Scientist: The target is a GNAT family acetyltransferase from Acidithiobacillaceae: MIEAYQADYQNADHRLSILELIDLYARDKMGQGSPLRREVCERLVDDLMRRPWIRIYFAANKQEMIGIAVCMEGFSTFNSAPLANIHDVYVKPGFRRQGVAHKLFAFIEHHARGMGFCKLTLEVLEGNLPAQETYRKMGFEPYTINDDAGVAQFWQKHLT

The starting design is a 90-residue minibinder: NEIVTVTFEYDEDGEPVALTATPASEAEARAPPAQNLSPDQLERLERFVEGHFDSSEEVTRMLAALFAAAPVRFTRDDADFLRRIIRRAQ

Co-folded model of the target and the binder:
């Protein structure tokens, strides 16, 4: 049976599992296509612990962590209420198409509703059609504020 | 096989340079458990470290990142295993 729950930084296995699963995601073609750099591996868990607005969730099959979601608390000014951005989602290849992502998102949604959050948001790559289909079935849609302006895009500027 | 507390020594720049294992006091051994890692978890840790790091200094920094913020109690054998991981990274 697959269970979902929030990571506990006091649990050393959870700390190791964060590194393992994020490294697997980084190596995936829908991630960055390469392993985490050494300096990231050294700092990541400590950096996450110092940022209480970042929440980590696991999916587990018995004793094995098979999926991870990294959520960032944001704020909706138009609703004057917090939101949860599901920034990273990864499920091990051998466990895909088995409802693992659904279990993760259901738990995240339940937790967010309990905290008074007004919505969930996510970013999904245009090339990741299976993920897009999964998210639509869960009730996600392209982000719009009004129909005339089109959908929001996610842009970046490097500062390093 | 006694219970030990693993701690890290830091240099002037704040970098962890050594892993120290000291016997836990009776009070520390009785306290609510710090986490023990199972043999399987130690093996996963070894594989992760060997897949990413090439030097004992890097491995020491990684182990400190995992364990220093939330001290973990180990057996003496487990602490020796961690030291072997550091040495093998040479």
């Amino acid at each position: 049976m697959i269970e979902a729950y929030q990571a506990d930084y006091q649990n050393a296995d959870h700390r190791l599992s964060i590194l393992e699963l994020i490294d697997l995601y980084a190596r995936d073609k829908m991630g960055q296509g390469s392993p985490l750099r050494r300096e990231v591996c050294e700092r990541l868990v400590d950096d996450l612990m110092r940022r209480p607005w970042i929440r980590i969730y696991f999916a587990a099959n018995k004793q094995e962590m098979i999926g991870i979601a990294v959520c960032m608390e944001g704020f909706s000014t138009f609703n004057s209420a917090p939101l949860a951005n599901i920034h990273d989602v990864y499920v091990k290849p051998g466990f895909r198409r088995q409802g693992v992502a659904h279990k993760l998102f259901a738990f995240i949604e339940h937790h967010a509703r309990g905290m008074g959050f007004c919505k969930l948001t996510l970013e999904v790559l245009e090339g990741n059609l299976p993920a897009q289909e999964t998210y639509r079935k869960m009730g996600f849609e392209p982000y719009t504020i009004n129909d005339d302006a089109g959908v929001a895009q996610f842009w970046q500027k490097h500062l390093t | 096989n006694e219970i030990v507390t693993v701690t890290f020594e830091y240099d002037e720049d704040g970098e962890p340079v050594a892993l120290t294992a000291t016997p836990a006091s009776e009070a520390e051994a009785r306290a609510p458990p710090a986490q023990n890692l199972s043999p399987d978890q130690l093996e996963r840790l070894e594989r992760f470290v060997e897949g990413h790091f090439d030097s004992s200094e890097e491995v020491t920094r990684m182990l400190a990142a995992l364990f220093a913020a939330a001290p973990v109690r180990f057996t003496r054998d487990d602490a020796d295993f961690l030291r072997r991981i550091i040495r093998r990274a040479q």

Where do they meet?

Colleague: Mainly along the target's helical stretches from A12 to R27 and from R38 to M49, plus nearby loops. The binder uses its second and third helices and adjoining loops. All the structures and binding effects here come from prediction, not laboratory measurement. Each mutant is compared with the baseline, the best design so far.

Scientist: What does H52->Q do? This helix 2 histidine hydrogen-bonds to target D23 and rests against target C41.

Colleague: It is predicted to bind about as well, and the baseline stays. Glutamine loses the C41 contact but keeps the D23 bond, which may be what matters.

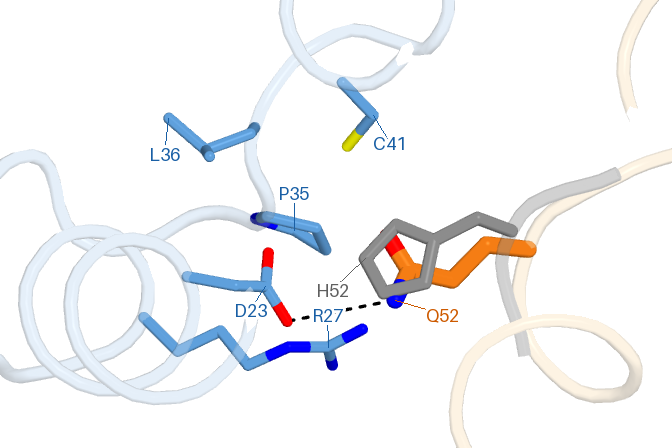
H52->Q near target D23, R27 and C41, with the old side chain gray, the new one orange and target residues blue. Dashes in these pictures mark polar contacts in a single prediction; the text follows the consensus of the predictions, so the two can differ.

Scientist: And V72->A, in a binder loop that only grazes target A12?

Colleague: That is computed to be unfavorable, with no reliable placement of the binder. So faint a contact doesn't explain the loss.

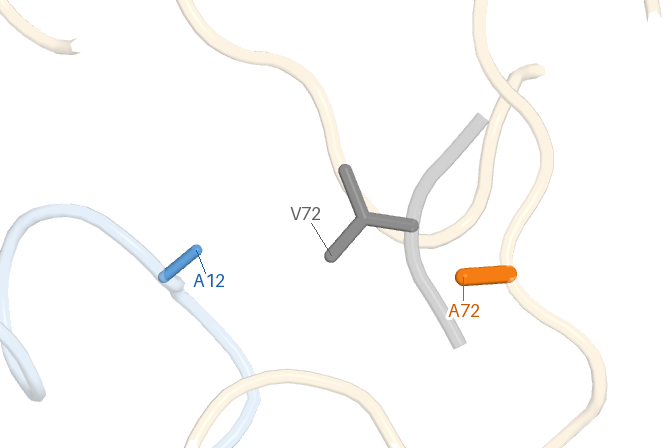
V72->A beside target A12.

Scientist: Binder F48, in helix 2, lies against target L19, E20, D23 and C41. What about F48->S?

Colleague: The mutant is predicted to bind much worse, and its position becomes uncertain. Serine probably leaves bare the surface that the ring covers.

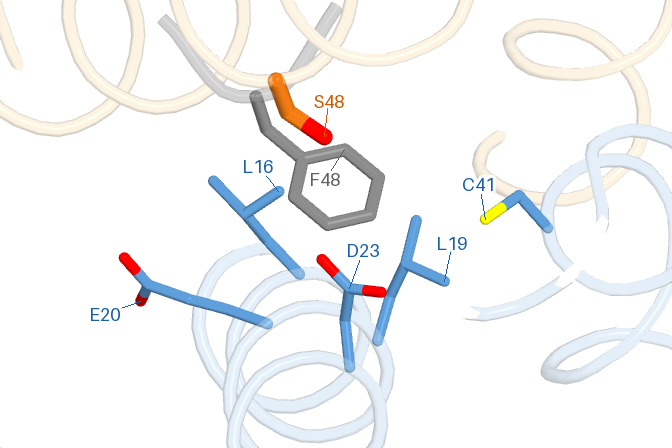
F48->S with target L16, L19, E20, D23 and C41.

Scientist: And F48->Y, against those same residues?

Colleague: It is computed to be strongly unfavorable too, with no dependable pose. The added hydroxyl may lack room or a bonding partner, so the site seems to need both phenylalanine's shape and its nonpolar character.

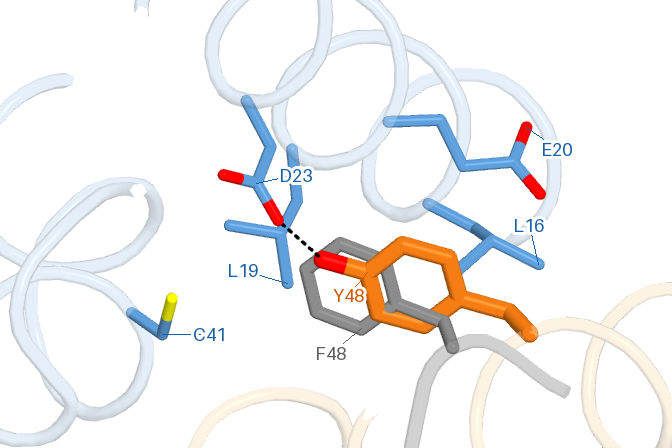
F48->Y with target L16, L19, E20, D23 and C41.

Scientist: In helix 3, binder L66 touches target R15 and L19, with a backbone hydrogen bond to R15. How does L66->K fare?

Colleague: It is predicted to bind far worse, without a clear docking position. Lysine likely brings a positive charge near R15 while giving up a close hydrophobic fit.

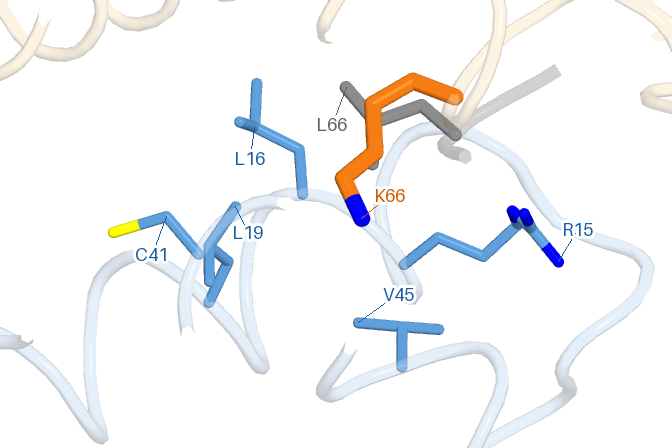
L66->K among target R15, L16, L19, C41 and V45.

Scientist: What about L45->Y, where the helix 2 leucine meets target L16?

Colleague: This mutation is computed to be unfavorable. No trustworthy structure emerges, though the larger ring may crowd the interface.

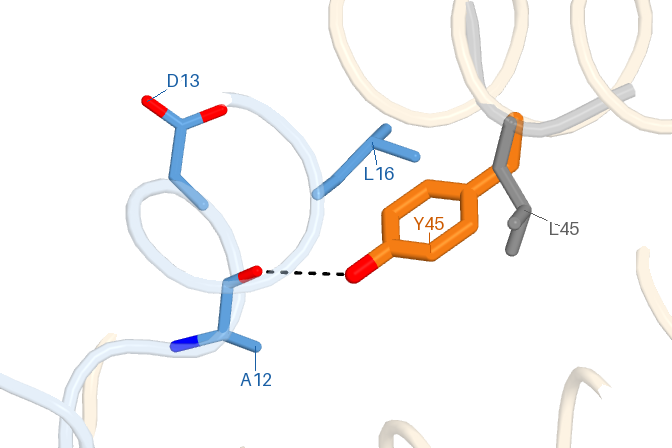
L45->Y near target A12, D13 and L16.

Scientist: Take L45->K/R61->K/L66->I. Besides those two leucines, it changes a helix 3 arginine that forms a salt bridge with target E42.

Colleague: Together they are predicted to bind much worse, leaving the pose unresolved. A charge beside target L16, a weaker salt bridge or a differently branched side chain could each contribute, and their effects can't be separated.

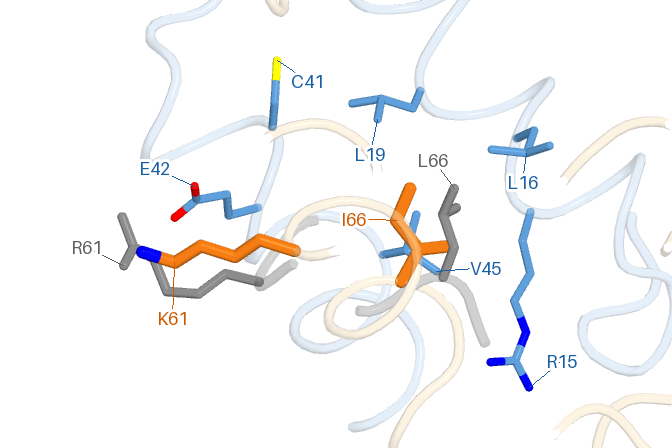
L66->I and R61->K with target R15, L16, L19 and E42.

Scientist: And L45->N alone, at the contact with target L16?

Colleague: The change is computed to be highly unfavorable, and the binder has no settled position. Asparagine's polar amide is probably a poor partner for that leucine.

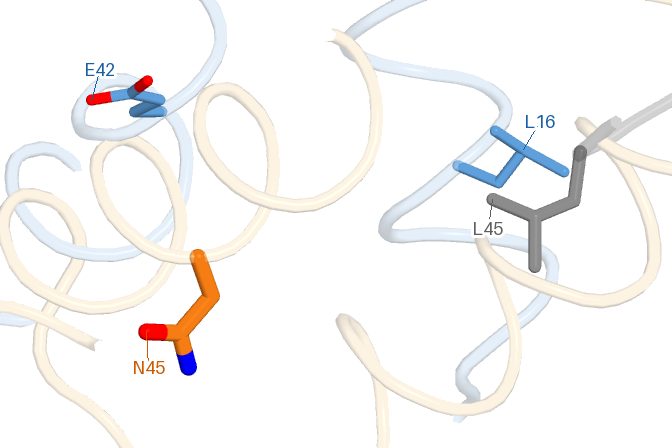
L45->N laid onto the baseline's pose, with target L16 and E42.

Scientist: Binder Q41, in helix 2, hydrogen-bonds to target D13. What happens with Q41->F?

Colleague: This mutant is predicted to bind far better and becomes the baseline. The ring spreads over target A12, D13 and L16, and covering that partly nonpolar patch seems worth more than the old hydrogen bond. Binder N36 and S38 also gain backbone hydrogen bonds to target N11 and D13, respectively, although binder L66 loses its bond to target R15.

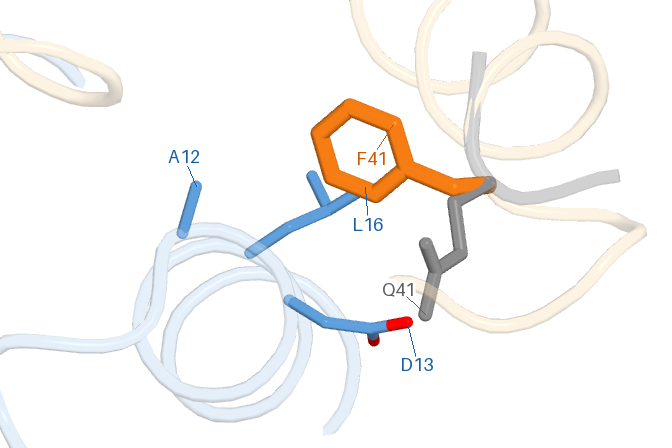
Q41->F with target A12, D13 and L16.

Scientist: How about N36->P/S56->A/P71->K? Binder N36, in a loop, has that bond to target N11. S56 in helix 3 and P71 in another loop make no lasting contact.

Colleague: The combination is computed to be favorable, and all three enter the baseline. P36 loses the N11 bond and A56 stays clear, but K71 rests against target Q10, bonding backbone to backbone. Binder A69 and A70 reach target M49 and A12, and binder L66 regains its bond, while binder Q35 and L37 lose some contacts. Better seating of the loop after helix 3 may explain the gain, but no single mutation can take credit.

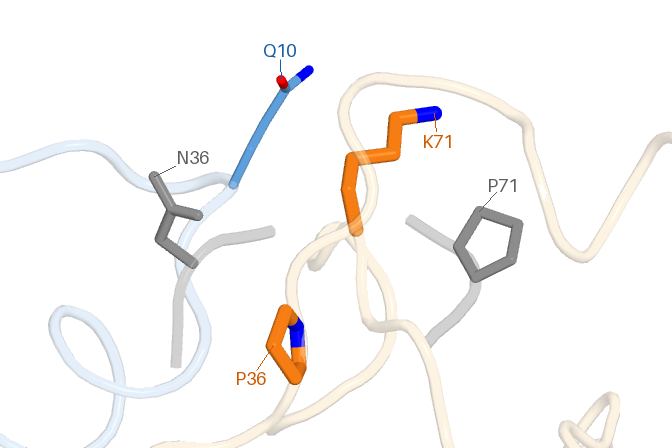
N36->P and P71->K near target Q10, with the old binder laid onto the new pose.

Scientist: Consider G51->W/H52->N/D54->Y, around the end of helix 2. G51 skims target R27, H52 bonds to target D23, and D54 forms a salt bridge with target R38.

Colleague: That mutant is predicted to bind far worse. W51 reaches target L24 and R27, N52 bonds to R27 instead of D23, and Y54 leans on R38 without the charge pairing. Binder F53 also loses its hold on target R38, C41 and E42. The new contacts apparently don't repay these losses, though the blame can't be divided.

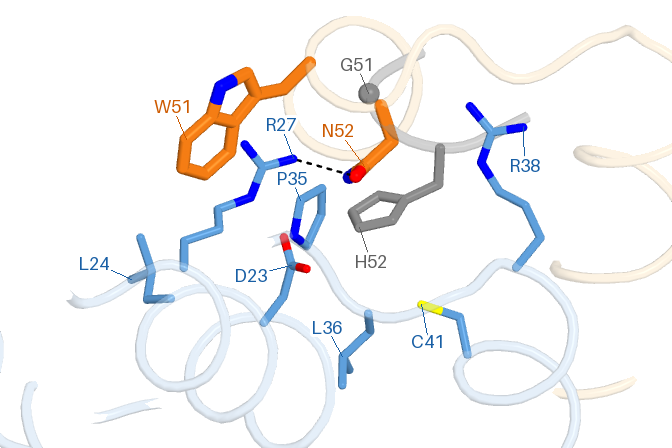
H52->N and G51->W near target D23, L24, R27 and R38.

Scientist: What of P33->D, at a loop proline that just brushes target Q10?

Colleague: It is predicted to bind better and is carried forward. The aspartate has no consistent contact with the target, so the contacts leave the gain unexplained.

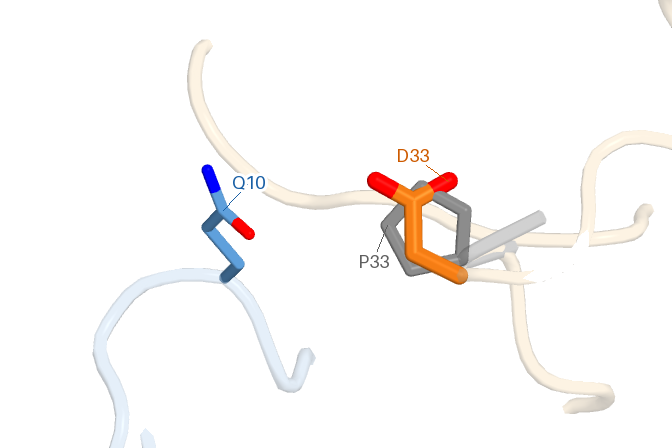
P33->D near target Q10.

Scientist: And F67->Y/A68->G/A69->G, where helix 3 ends? F67 touches target A12, A68 has no regular partner, and A69 touches target M49.

Colleague: The set is computed to be strongly unfavorable. Y67 adds a hydrogen bond to the backbone of target A12, but G69 loses M49. Binder A65, L66 and A70 also lose contacts with target R15, L16 and A12, respectively. Adjacent glycines may loosen the helix end, although the tyrosine could share responsibility.

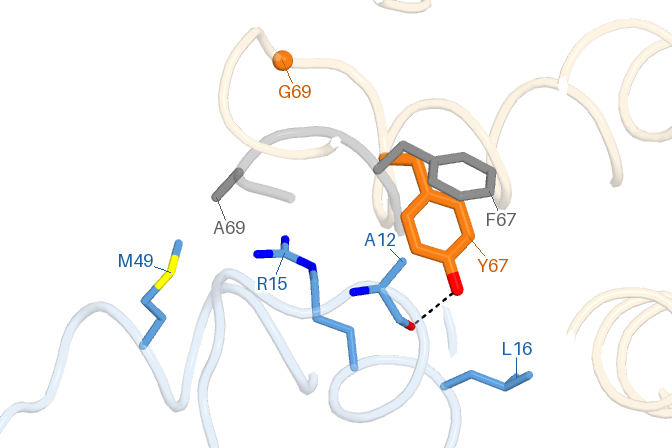
F67->Y and A69->G with target A12, R15, L16 and M49.

Scientist: Binder T60, in helix 3, stays off the target. What does T60->V do?

Colleague: Its effect is computed to be neutral, so the baseline stands. Valine is similar in shape and also stays clear, which likely explains it.

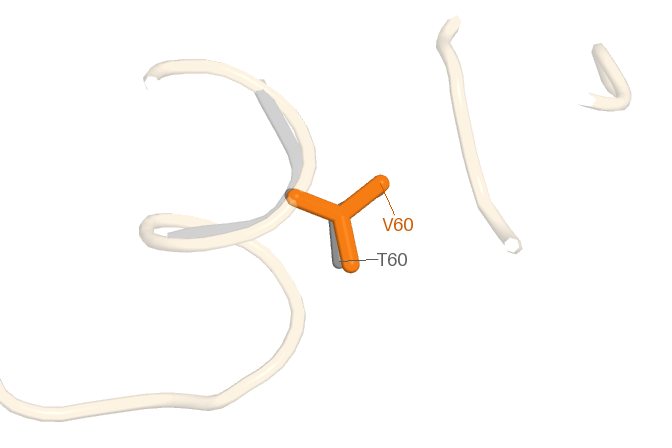
T60->V, with no target residue close enough to be drawn.

Scientist: What about L45->T, again at the contact with target L16?

Colleague: It is predicted to bind about the same and isn't kept. Threonine hardly reaches L16, while binder M62 gains contact with target C41 and E42. Binder F41 now also covers L16 and may make position 45 more forgiving. The earlier substitutions had a different baseline, so threonine isn't shown to be special.

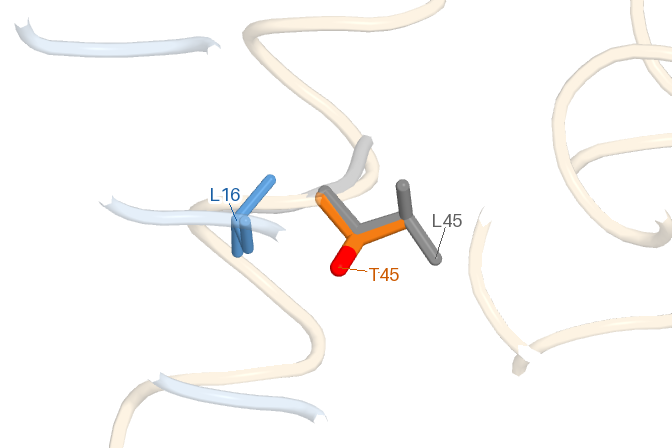
L45->T beside target L16.

Scientist: Which design comes out best overall?

Colleague: The one carrying P33->D/N36->P/Q41->F/S56->A/P71->K. It is predicted to bind far better than the start, with a confidently modelled interface.

Its sequence is: NEIVTVTFEYDEDGEPVALTATPASEAEARAPDAQPLSPDFLERLERFVEGHFDSAEEVTRMLAALFAAAKVRFTRDDADFLRRIIRRAQ

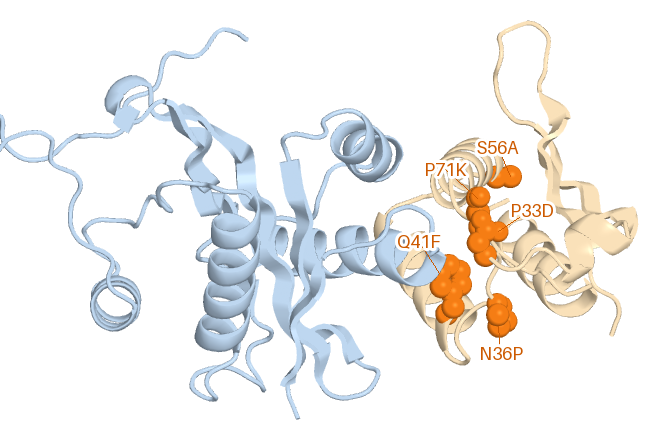
The whole final complex, with the target pale blue, the binder pale orange and side chains that differ from the start as orange spheres.

Scientist: So what does this target want from a binder?

Colleague: The predictions favor a hydrophobic center over target A12, L16, L19 and C41: phenylalanine at binder positions 41 and 48, and leucine at 66. Leucine is also the safest choice at 45, though threonine is tolerated in the final design.

Around that center, the favored models pair binder R44 with target D13 and E20, binder D54 and E58 with target R38, and binder R61 with target E42, although none of these salt bridges is tested alone. Histidine or glutamine at binder 52 bonds to target D23. Binder F53 covers target R38, C41 and E42, and the loop after helix 3 lies along target Q10, A12 and M49.

The predictions argue against serine or tyrosine at binder 48, lysine at 66, tyrosine or asparagine at 45, and alanine at 72. They also discourage the combined changes tried around positions 51 to 54 and 67 to 69, where new contacts come at the cost of established ones.